# Fitting a nanobody to a SnoaL-like domain

An exposed tryptophan, a stretch of strand backbone and several charged side chains make different demands on a binder. A ring offers nonpolar surface, backbone groups need well-aligned hydrogen bonds, and charges are costly to bury without partners. The site considered here, on a SnoaL-like domain-containing protein from Actinomycetes, combined all of these.

Target sequence: MSDVTVPEPVATFIAAVNAGDEEGFLNAFTDGGFVDDWGRVFPDRAAIKKWSDAEFLGAKGVLTPEKVTVDGSTVVVIGDWRSTHANGLSQFTFAVDGDKIASMTIREG

Starting nanobody: DVQLVESGGGLVQPGGSLRLSCAASGRTSSLKAMGWFRQAPGKEREFIGAILVSGRMTYYALSEKGRFTISRDNSKNTLYLQMNSLRPEDTAVYYCAASTRKNPYGTDYDYWGQGTLVTVSS

Here is the predicted structure of the unmutated complex.
């Protein structure tokens, strides 16, 4: 049974999310980075912050990875998401650009 | 097509509890999400929360503070809303809704029930 290993920069990003570290979370995105939350697109830092304050970090969300798949610059993390508003198995797809995240897409796990 | 019928509404004292049911019938295999809404007199309809039909995810409105629990009985195609610690401001018509998309948020619901009245009063 293999351990779940999350590659960088995604590992540091998840640690920031789980610690409620807003600067670490926001600064992990590229300048053009975006979040796609079940089809709701937050296309810049201000939109991501507003969404996160309400639904992500502000909801005290914690992601516990269970499976990680890497294909080139794409990292897919399937894990348990727990927050004040949403709970369940979630799929987080990260497009990685160097040491930063170009996008995070959230769907059912 | 899909029909949704809510039941379980009624008069309850502040601090009380009430469990609402929503029976789904018809072509329910197309449904991907089900949710609860409410509308108090003179106010806009308010999303309470939703559950994916797969059972894998639940979502609650940002204003929800943990007094309400959504669940679903797959074997009966029935959605439930457990409401605890009820307050007069919870007085509203409660609606069940369903969507053919995996969209757990308060938009894009295709099917709606007729509503069930909950009155919270001493």
């Amino acid at each position: 049974m293999s351990d779940v290993t999350v590659p960088e920069p995604v590992a540091t990003f998840i640690a920031a999310v789980n610690a409620g570290d807003e600067e670490g979370f926001l600064n992990a995105f590229t300048d053009g980075g975006f979040v796609d939350d079940w089809g709701r697109v937050f296309p810049d830092r201000a939109a991501i912050k507003k969404w996160s304050d309400a639904e992500f970090l502000g909801a005290k969300g914690v992601l516990t990875p269970e499976k990680v798949t890497v294909d080139g610059s794409t990292v897919v993390v399937i894990g348990d998401w727990r927050s004040t508003h949403a709970n369940g198995l979630s799929q987080f797809t990260f497009a990685v650009d160097g040491d930063k995240i170009a996008s995070m897409t959230i769907r059912e796990g | 097509d899909v029909q949704l019928v809510e039941s379980g509404g009624g008069l309850v004292q502040p601090g009380g509890s009430l469990r609402l049911s929503c029976a789904a019938s018809g072509r329910t295999s197309s449904l991907k999400a089900m949710g609860w809404f409410r509308q108090a007199p003179g106010k806009e309809r308010e999303f309470i929360g939703a559950i994916l039909v797969s059972g894998r995810m639940t979502y609650y409105a940002l204003s929800e503070k943990g007094r309400f629990t959504i669940s679903r009985d797959n074997s009966k195609n029935t959605l439930y809303l457990q409401m605890n610690s009820l307050r007069p401001e919870d007085t509203a018509v409660y609606y069940c809704a369903a969507s053919t998309r995996k969209n757990p948020y308060g938009t894009d619901y295709d099917y709606w029930g007729q509503g069930t009245l909950v009155t919270v009063s001493s």

All structures and binding outcomes described here were computed rather than measured. Residues are numbered sequentially along each chain, without an antibody numbering scheme. Every mutation was made in the nanobody, and each mutant was compared with the parent sequence, meaning the best design up to that point.

At the start, the nanobody's CDR2 loop laid Leu52 against target Trp38 and Glu108, while its Ser54 hydrogen-bonded to that glutamate. Binder Thr58 and framework Tyr60 formed backbone hydrogen bonds with target Asn87 and His85, respectively. From CDR3, Lys102 made a salt bridge to target Glu108, Pro104 rested on target Trp38, and Tyr105 hydrogen-bonded to target Asp37 and Arg40.

## CDR2 along the target strand

The CDR2 mutant Met57Phe/Tyr59Met was predicted to improve binding. Met57 had lain against target Asn87 and Gly88, whereas Phe57 reached target Trp38 and Ala86. Met59 kept the tyrosine's contact with target Ala86. Elsewhere, binder Arg56 gained a salt bridge to target Glu108 and binder Asn103 a hydrogen bond to the backbone of target Trp38, although Tyr105 lost its bonds to target Asp37 and Arg40.

An aromatic ring beside the tryptophan was a plausible source of the gain, but the two mutations were not separated. Both were carried forward.

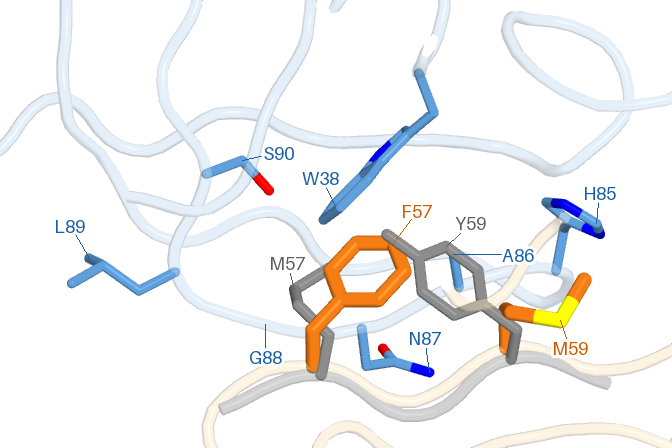
Met57Phe/Tyr59Met near target Trp38 and His85 through Ser90, with old side chains in gray, new ones in orange and target residues in blue. Each close-up shows one of several predicted models, with close polar atoms joined by dashes; only those that persist from model to model count as bonds in the text.

## CDR3 and the charged residues

With Lys102Arg/Tyr105His in CDR3, the modelled interaction got much stronger. Arg102 preserved the lysine's packing and salt bridge with target Glu108. In the parent sequence, Tyr105 had been hydrogen-bonded to target His85; His105 bonded instead to target Asp37 and Arg40, while still lying against target Trp38 and Arg40. Binder Phe57 also picked up contact with target Asn87.

Histidine's compact ring can both donate and accept hydrogen bonds, which may have suited a neighboring acid and base. Arginine's broad charged group could also have contributed. Both mutations joined the parent sequence.

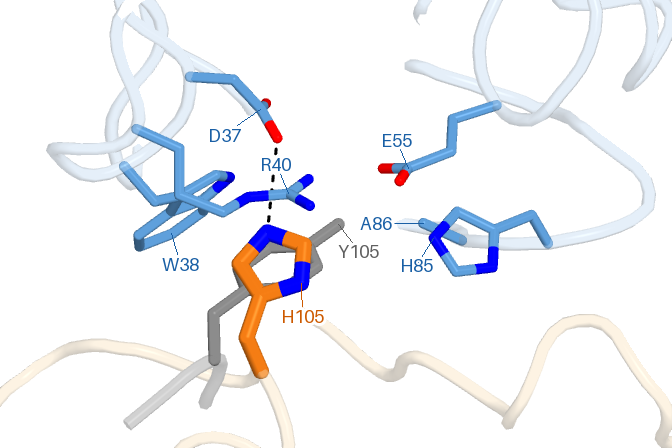
Tyr105His among target Asp37, Trp38, Arg40 and His85.

## Around target Trp38

Phe57Met/Met59Tyr, which restored the starting CDR2, ranked far worse. Phe57 had spanned target Trp38, Ala86, Asn87 and Gly88, and Met59 had touched target His85 and Ala86. The mutant could not be placed reliably on the target, so its contacts were unknown. The revised CDR3 apparently depended on one or both of these CDR2 residues, and both were retained.

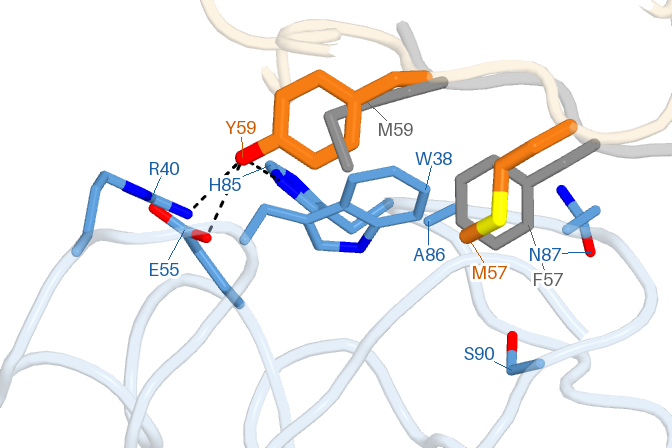
Phe57Met/Met59Tyr beside target Trp38, His85, Ala86 and Asn87.

The CDR2 pair Phe57Leu/Thr58Tyr was predicted to be very harmful. No dependable binding mode emerged to compare with Phe57's packing or Thr58's backbone bond to target Asn87. Leucine is hydrophobic but lacks a broad, flat face, and it may have covered the space between tryptophan and strand less well. The tyrosine's share remained unknown, and the pair was discarded.

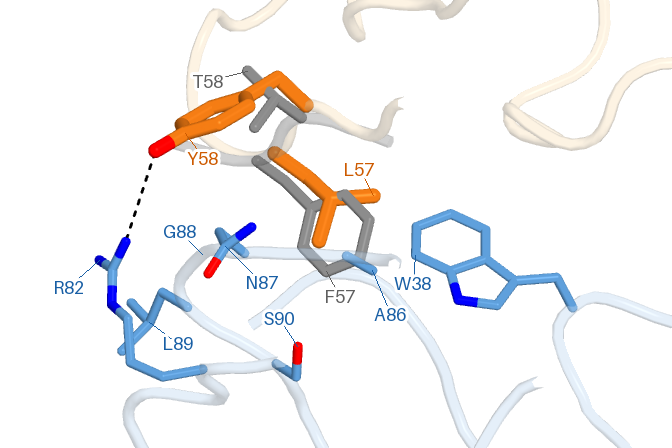
Phe57Leu/Thr58Tyr with target Trp38, Arg82, Asn87 and Gly88.

In CDR3, His105Trp was predicted to impair binding. The larger ring still lay against target Trp38 and Arg40 and also reached target Glu55, but it lacked histidine's hydrogen bonds to target Asp37 and Arg40. Binder Arg102 also lost its packing against target Glu108. This single mutation suggested that polar fit mattered more at position 105 than extra surface, and histidine stayed.

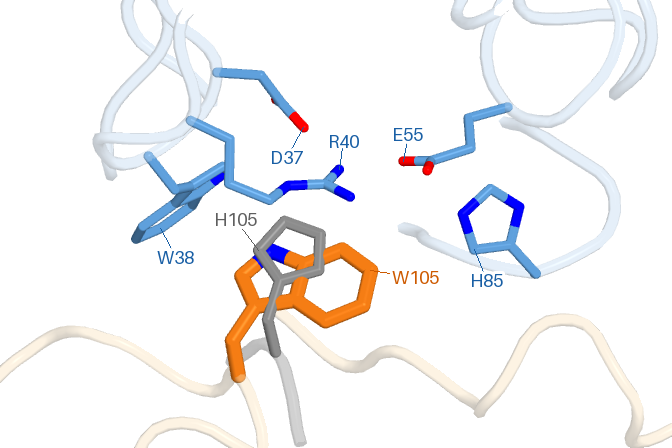
His105Trp amid target Asp37, Trp38, Arg40 and Glu55.

Changing both loops with Phe57His/Pro104Phe made the modelled interaction much weaker. Both original residues had touched target Trp38, and the mutant's position was too uncertain to read. A more polar ring at 57 may have packed less favorably, or replacing the rigid proline may have loosened CDR3. Neither mutation was kept.

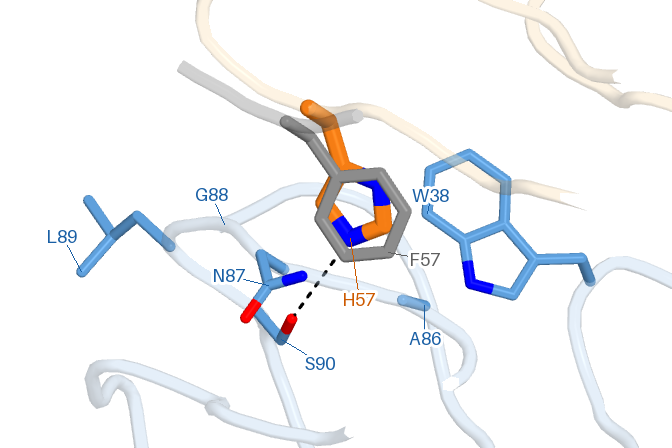
Phe57His near target Trp38 and Ala86 through Ser90.

## CDR2 beside target Trp38 and Glu108

Leu52His/Met59Asp ranked far below the parent sequence. Leu52 had rested against target Trp38 and Glu108, and Met59 against target His85 and Ala86, but the mutant gave no trustworthy complex. Both mutations put polar groups where nonpolar side chains had packed, possibly incurring the cost of shedding water with little in return.

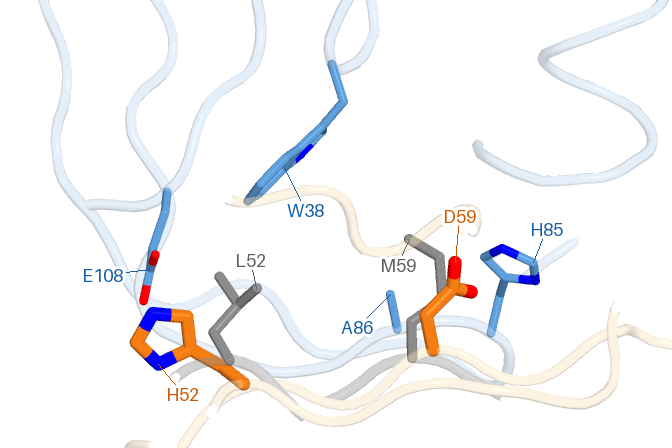
Leu52His/Met59Asp with target Trp38, His85, Ala86 and Glu108.

Leu52Arg/Ser54Thr was predicted to impair binding severely. An arginine near target Glu108 might look attractive, yet no reliable arrangement was found in which to look for a salt bridge. The mutant may have missed leucine's nonpolar contact with target Trp38, or threonine's extra methyl group may have disturbed the hydrogen bond that Ser54 made to the glutamate. The parent sequence stood.

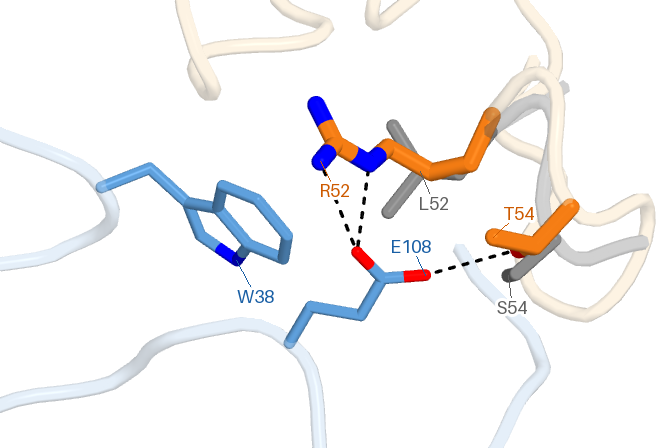
Leu52Arg/Ser54Thr next to target Trp38 and Glu108.

## The backbone pairing and its flanks

For Met59Pro in CDR2, the prediction was a large loss of binding. Methionine had lain against target His85 and Ala86, while the proline mutant had no well-defined placement. Position 59 sat between binder Thr58 and Tyr60, both paired with the target backbone. Proline restricts backbone angles and lacks an amide hydrogen, so it may have distorted this segment as well as removing methionine's packing. It was rejected.

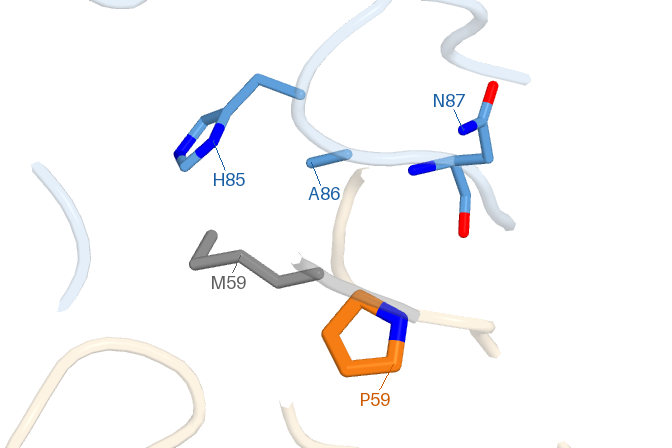
Met59Pro, laid onto the parent sequence's pose, beside target His85, Ala86 and Asn87.

Thr58Trp/Pro104Trp, with one tryptophan in CDR2 and one in CDR3, ranked worse. Trp58 kept the backbone bond to target Asn87 and added packing against target Arg82 and Asn87. Trp104 touched target Trp38, as proline had, while binder Arg102 lost its packing against target Glu108. The added bulk may have shifted CDR3, although the contacts did not clearly explain the decline. The pair was dropped.

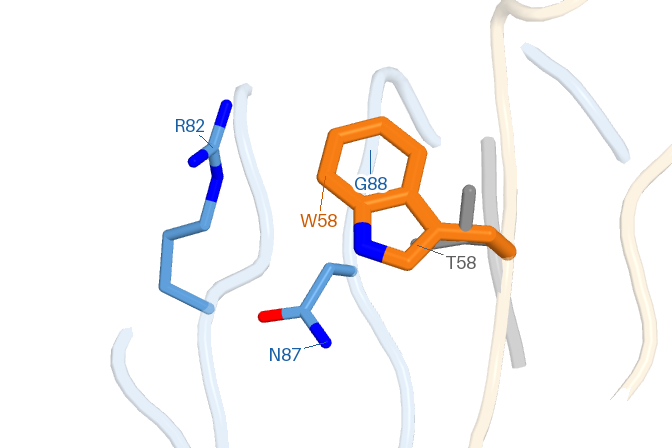
Thr58Trp alongside target Arg82, Asn87 and Gly88.

With Ser54Asn/Met59Asn in CDR2, the modelled interaction became far weaker. Because the complex was uncertain, the fate of Ser54's bond to target Glu108 and Met59's contacts with target His85 and Ala86 could not be followed. Asparagine is bulkier than serine and more polar than methionine, and either difference could have mattered. Neither mutation was adopted.

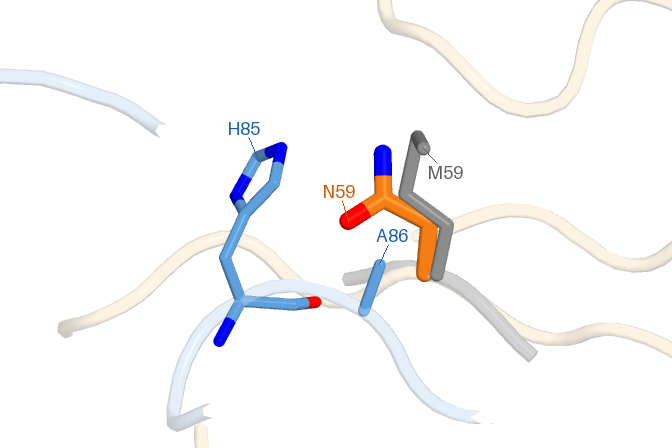
Met59Asn facing target His85 and Ala86.

Leu52Arg/Arg56Leu, which exchanged two CDR2 side chains, was predicted to be highly harmful. In the parent sequence, Leu52 touched target Trp38 and Glu108, while Arg56 lay against target Leu89 and paired with its backbone. The mutant yielded no credible bound structure and was set aside. Since net charge was unchanged, the placement of charged and nonpolar groups appeared to be what counted.

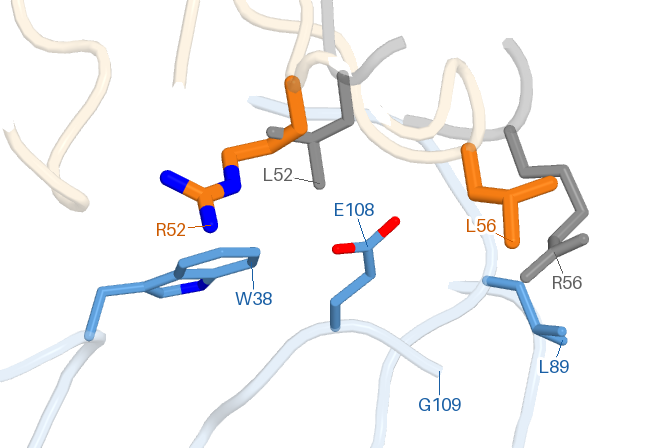
Leu52Arg/Arg56Leu with target Trp38, Leu89, Glu108 and Gly109.

Further along CDR2, Phe57Asn/Thr58Asn ranked much worse. Asn57 still touched target Gly88 and hydrogen-bonded to the backbone of target Leu89, but it gave up phenylalanine's contacts with target Trp38, Ala86 and Asn87. Asn58 kept the backbone pairing and added a hydrogen bond to target Asn87, and binder Lys65 reached target Thr84.

Meanwhile, binder Arg56 lost its backbone bond to target Leu89, Arg102 its packing against target Glu108, and His105 its bond to target Asp37. The new polar contacts apparently could not repay the loss of aromatic packing and the changes around it, so the parent sequence remained.

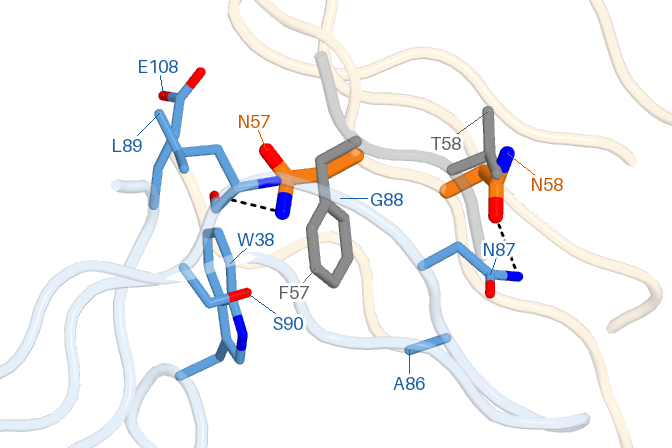
Phe57Asn/Thr58Asn near target Trp38, Asn87, Gly88 and Leu89.

Leu52Lys/Thr58Val, also in CDR2, weakened the modelled interaction sharply. No reliable complex showed what became of Leu52's packing against target Trp38 and Glu108 or Thr58's backbone bond to target Asn87. Valine resembles threonine in shape, so the charge at 52 was the likelier cause, though it was not tested alone. Both mutations were left behind.

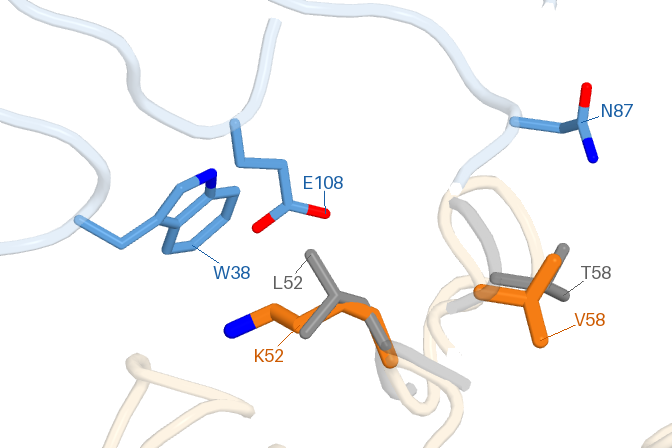
Leu52Lys/Thr58Val with target Trp38, Asn87 and Glu108.

## Polar contacts and packing across both loops

The single CDR3 mutation Asn103Met was predicted to impair binding greatly. Asparagine had hydrogen-bonded to the backbone of target Trp38, whereas methionine only grazed that residue. Binder His105 also shifted its hydrogen bond from the side chain of target Asp37 to its backbone. A short amide at 103 probably helped hold the loop in place, a job for which methionine is poorly equipped. Asn103 was retained.

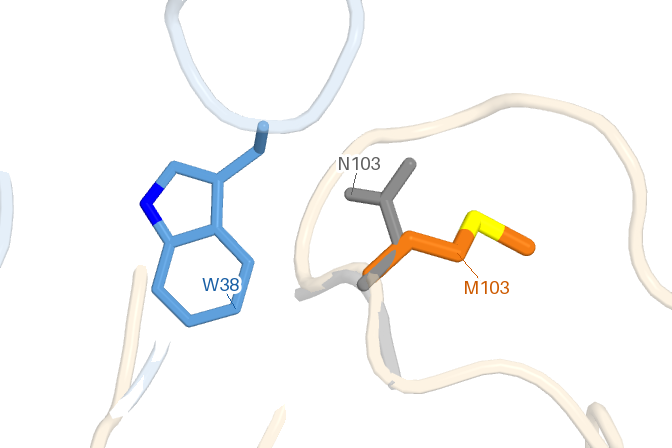
Asn103Met beside target Trp38.

In CDR2, Ser54Phe/Phe57Ile ranked far worse. Phe54 found no lasting contact to replace serine's hydrogen bond to target Glu108. Ile57 still touched target Trp38 and Gly88 and reached Glu108, but lacked phenylalanine's contacts with target Ala86 and Asn87. Either the missing bond or the reduced coverage of the strand could have been responsible, and neither mutation was kept.

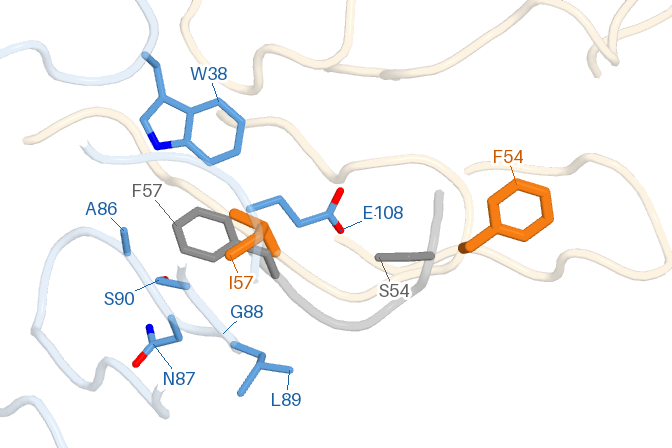
Ser54Phe/Phe57Ile near target Trp38, Ala86, Asn87, Gly88 and Glu108.

The CDR2 pair Ser54Asn/Met59Ile was predicted to be strongly harmful. Asn54 hydrogen-bonded to target Glu108 as serine had, while Ile59 kept methionine's contact with target His85 but not with Ala86. Binder Leu52 lost its packing against target Trp38, and His105 its bond to target Asp37. Similar chemistry in a different shape may thus have unsettled the surrounding fit. The pair was rejected.

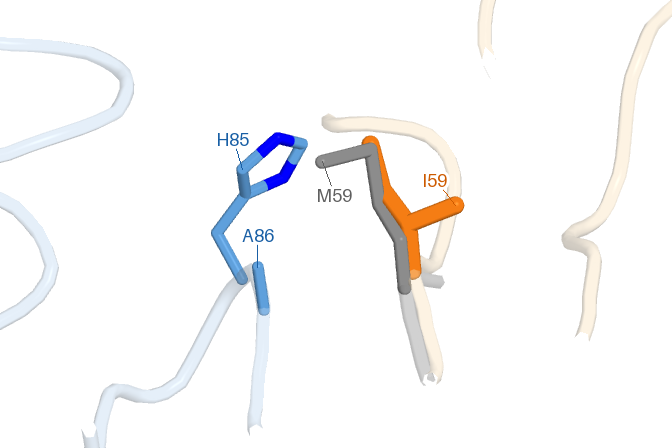
Met59Ile facing target His85 and Ala86.

On its own, Thr58Ile in CDR2 was predicted to be helpful. Isoleucine made the same backbone bond to target Asn87 as threonine, so the contacts did not explain the gain. Its nonpolar, beta-branched side chain may have supported the extended conformation needed for pairing. The mutation was kept.

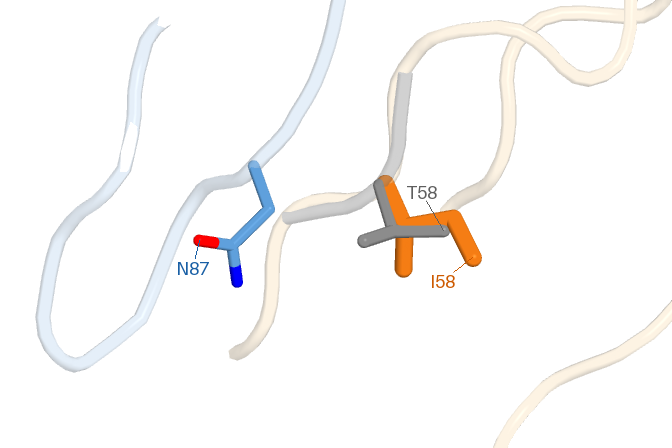
Thr58Ile alongside target Asn87.

## The whole interface

The best design carried Met57Phe/Thr58Ile/Tyr59Met/Lys102Arg/Tyr105His. It ranked far better than the starting nanobody, and its interface was predicted with confidence.

Final nanobody: DVQLVESGGGLVQPGGSLRLSCAASGRTSSLKAMGWFRQAPGKEREFIGAILVSGRFIMYALSEKGRFTISRDNSKNTLYLQMNSLRPEDTAVYYCAASTRRNPHGTDYDYWGQGTLVTVSS

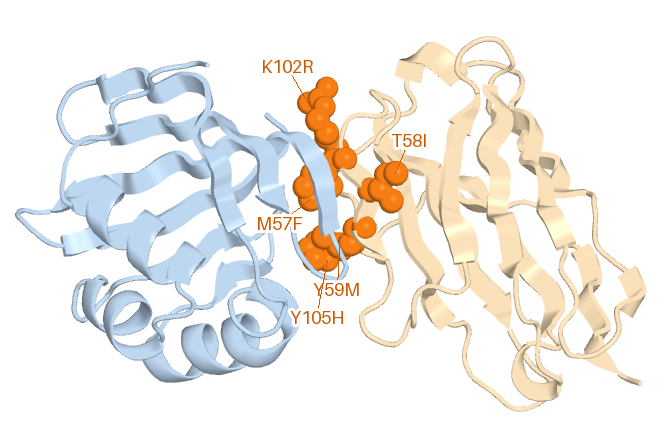
The final complex, with the target in pale blue, the nanobody in pale orange and the side chains that differ from the start as orange spheres.

The predictions favored a binder that surrounded target Trp38 with nonpolar surface from Leu52, Phe57 and Pro104, with the phenylalanine ring also covering the adjacent strand. Binder positions 56, 58 and 60 paired with the backbone of target Leu89, Asn87 and His85. Along that stretch, isoleucine was preferred at 58 and a flexible, nonpolar methionine at 59.

Around this core, the favored polar side chains each had a partner: Ser54 and Arg102 had target Glu108, Asn103 had the backbone of target Trp38, and the compact His105 had target Asp37 and Arg40.

Single mutations argued against proline at 59 and against trading the hydrogen bonds at 103 or 105 for hydrophobic bulk. Paired mutations, with less certainty about the cause, argued against polar or charged side chains at 52, 57 and 59, aliphatic replacements for Phe57, and larger residues at 54 and 104.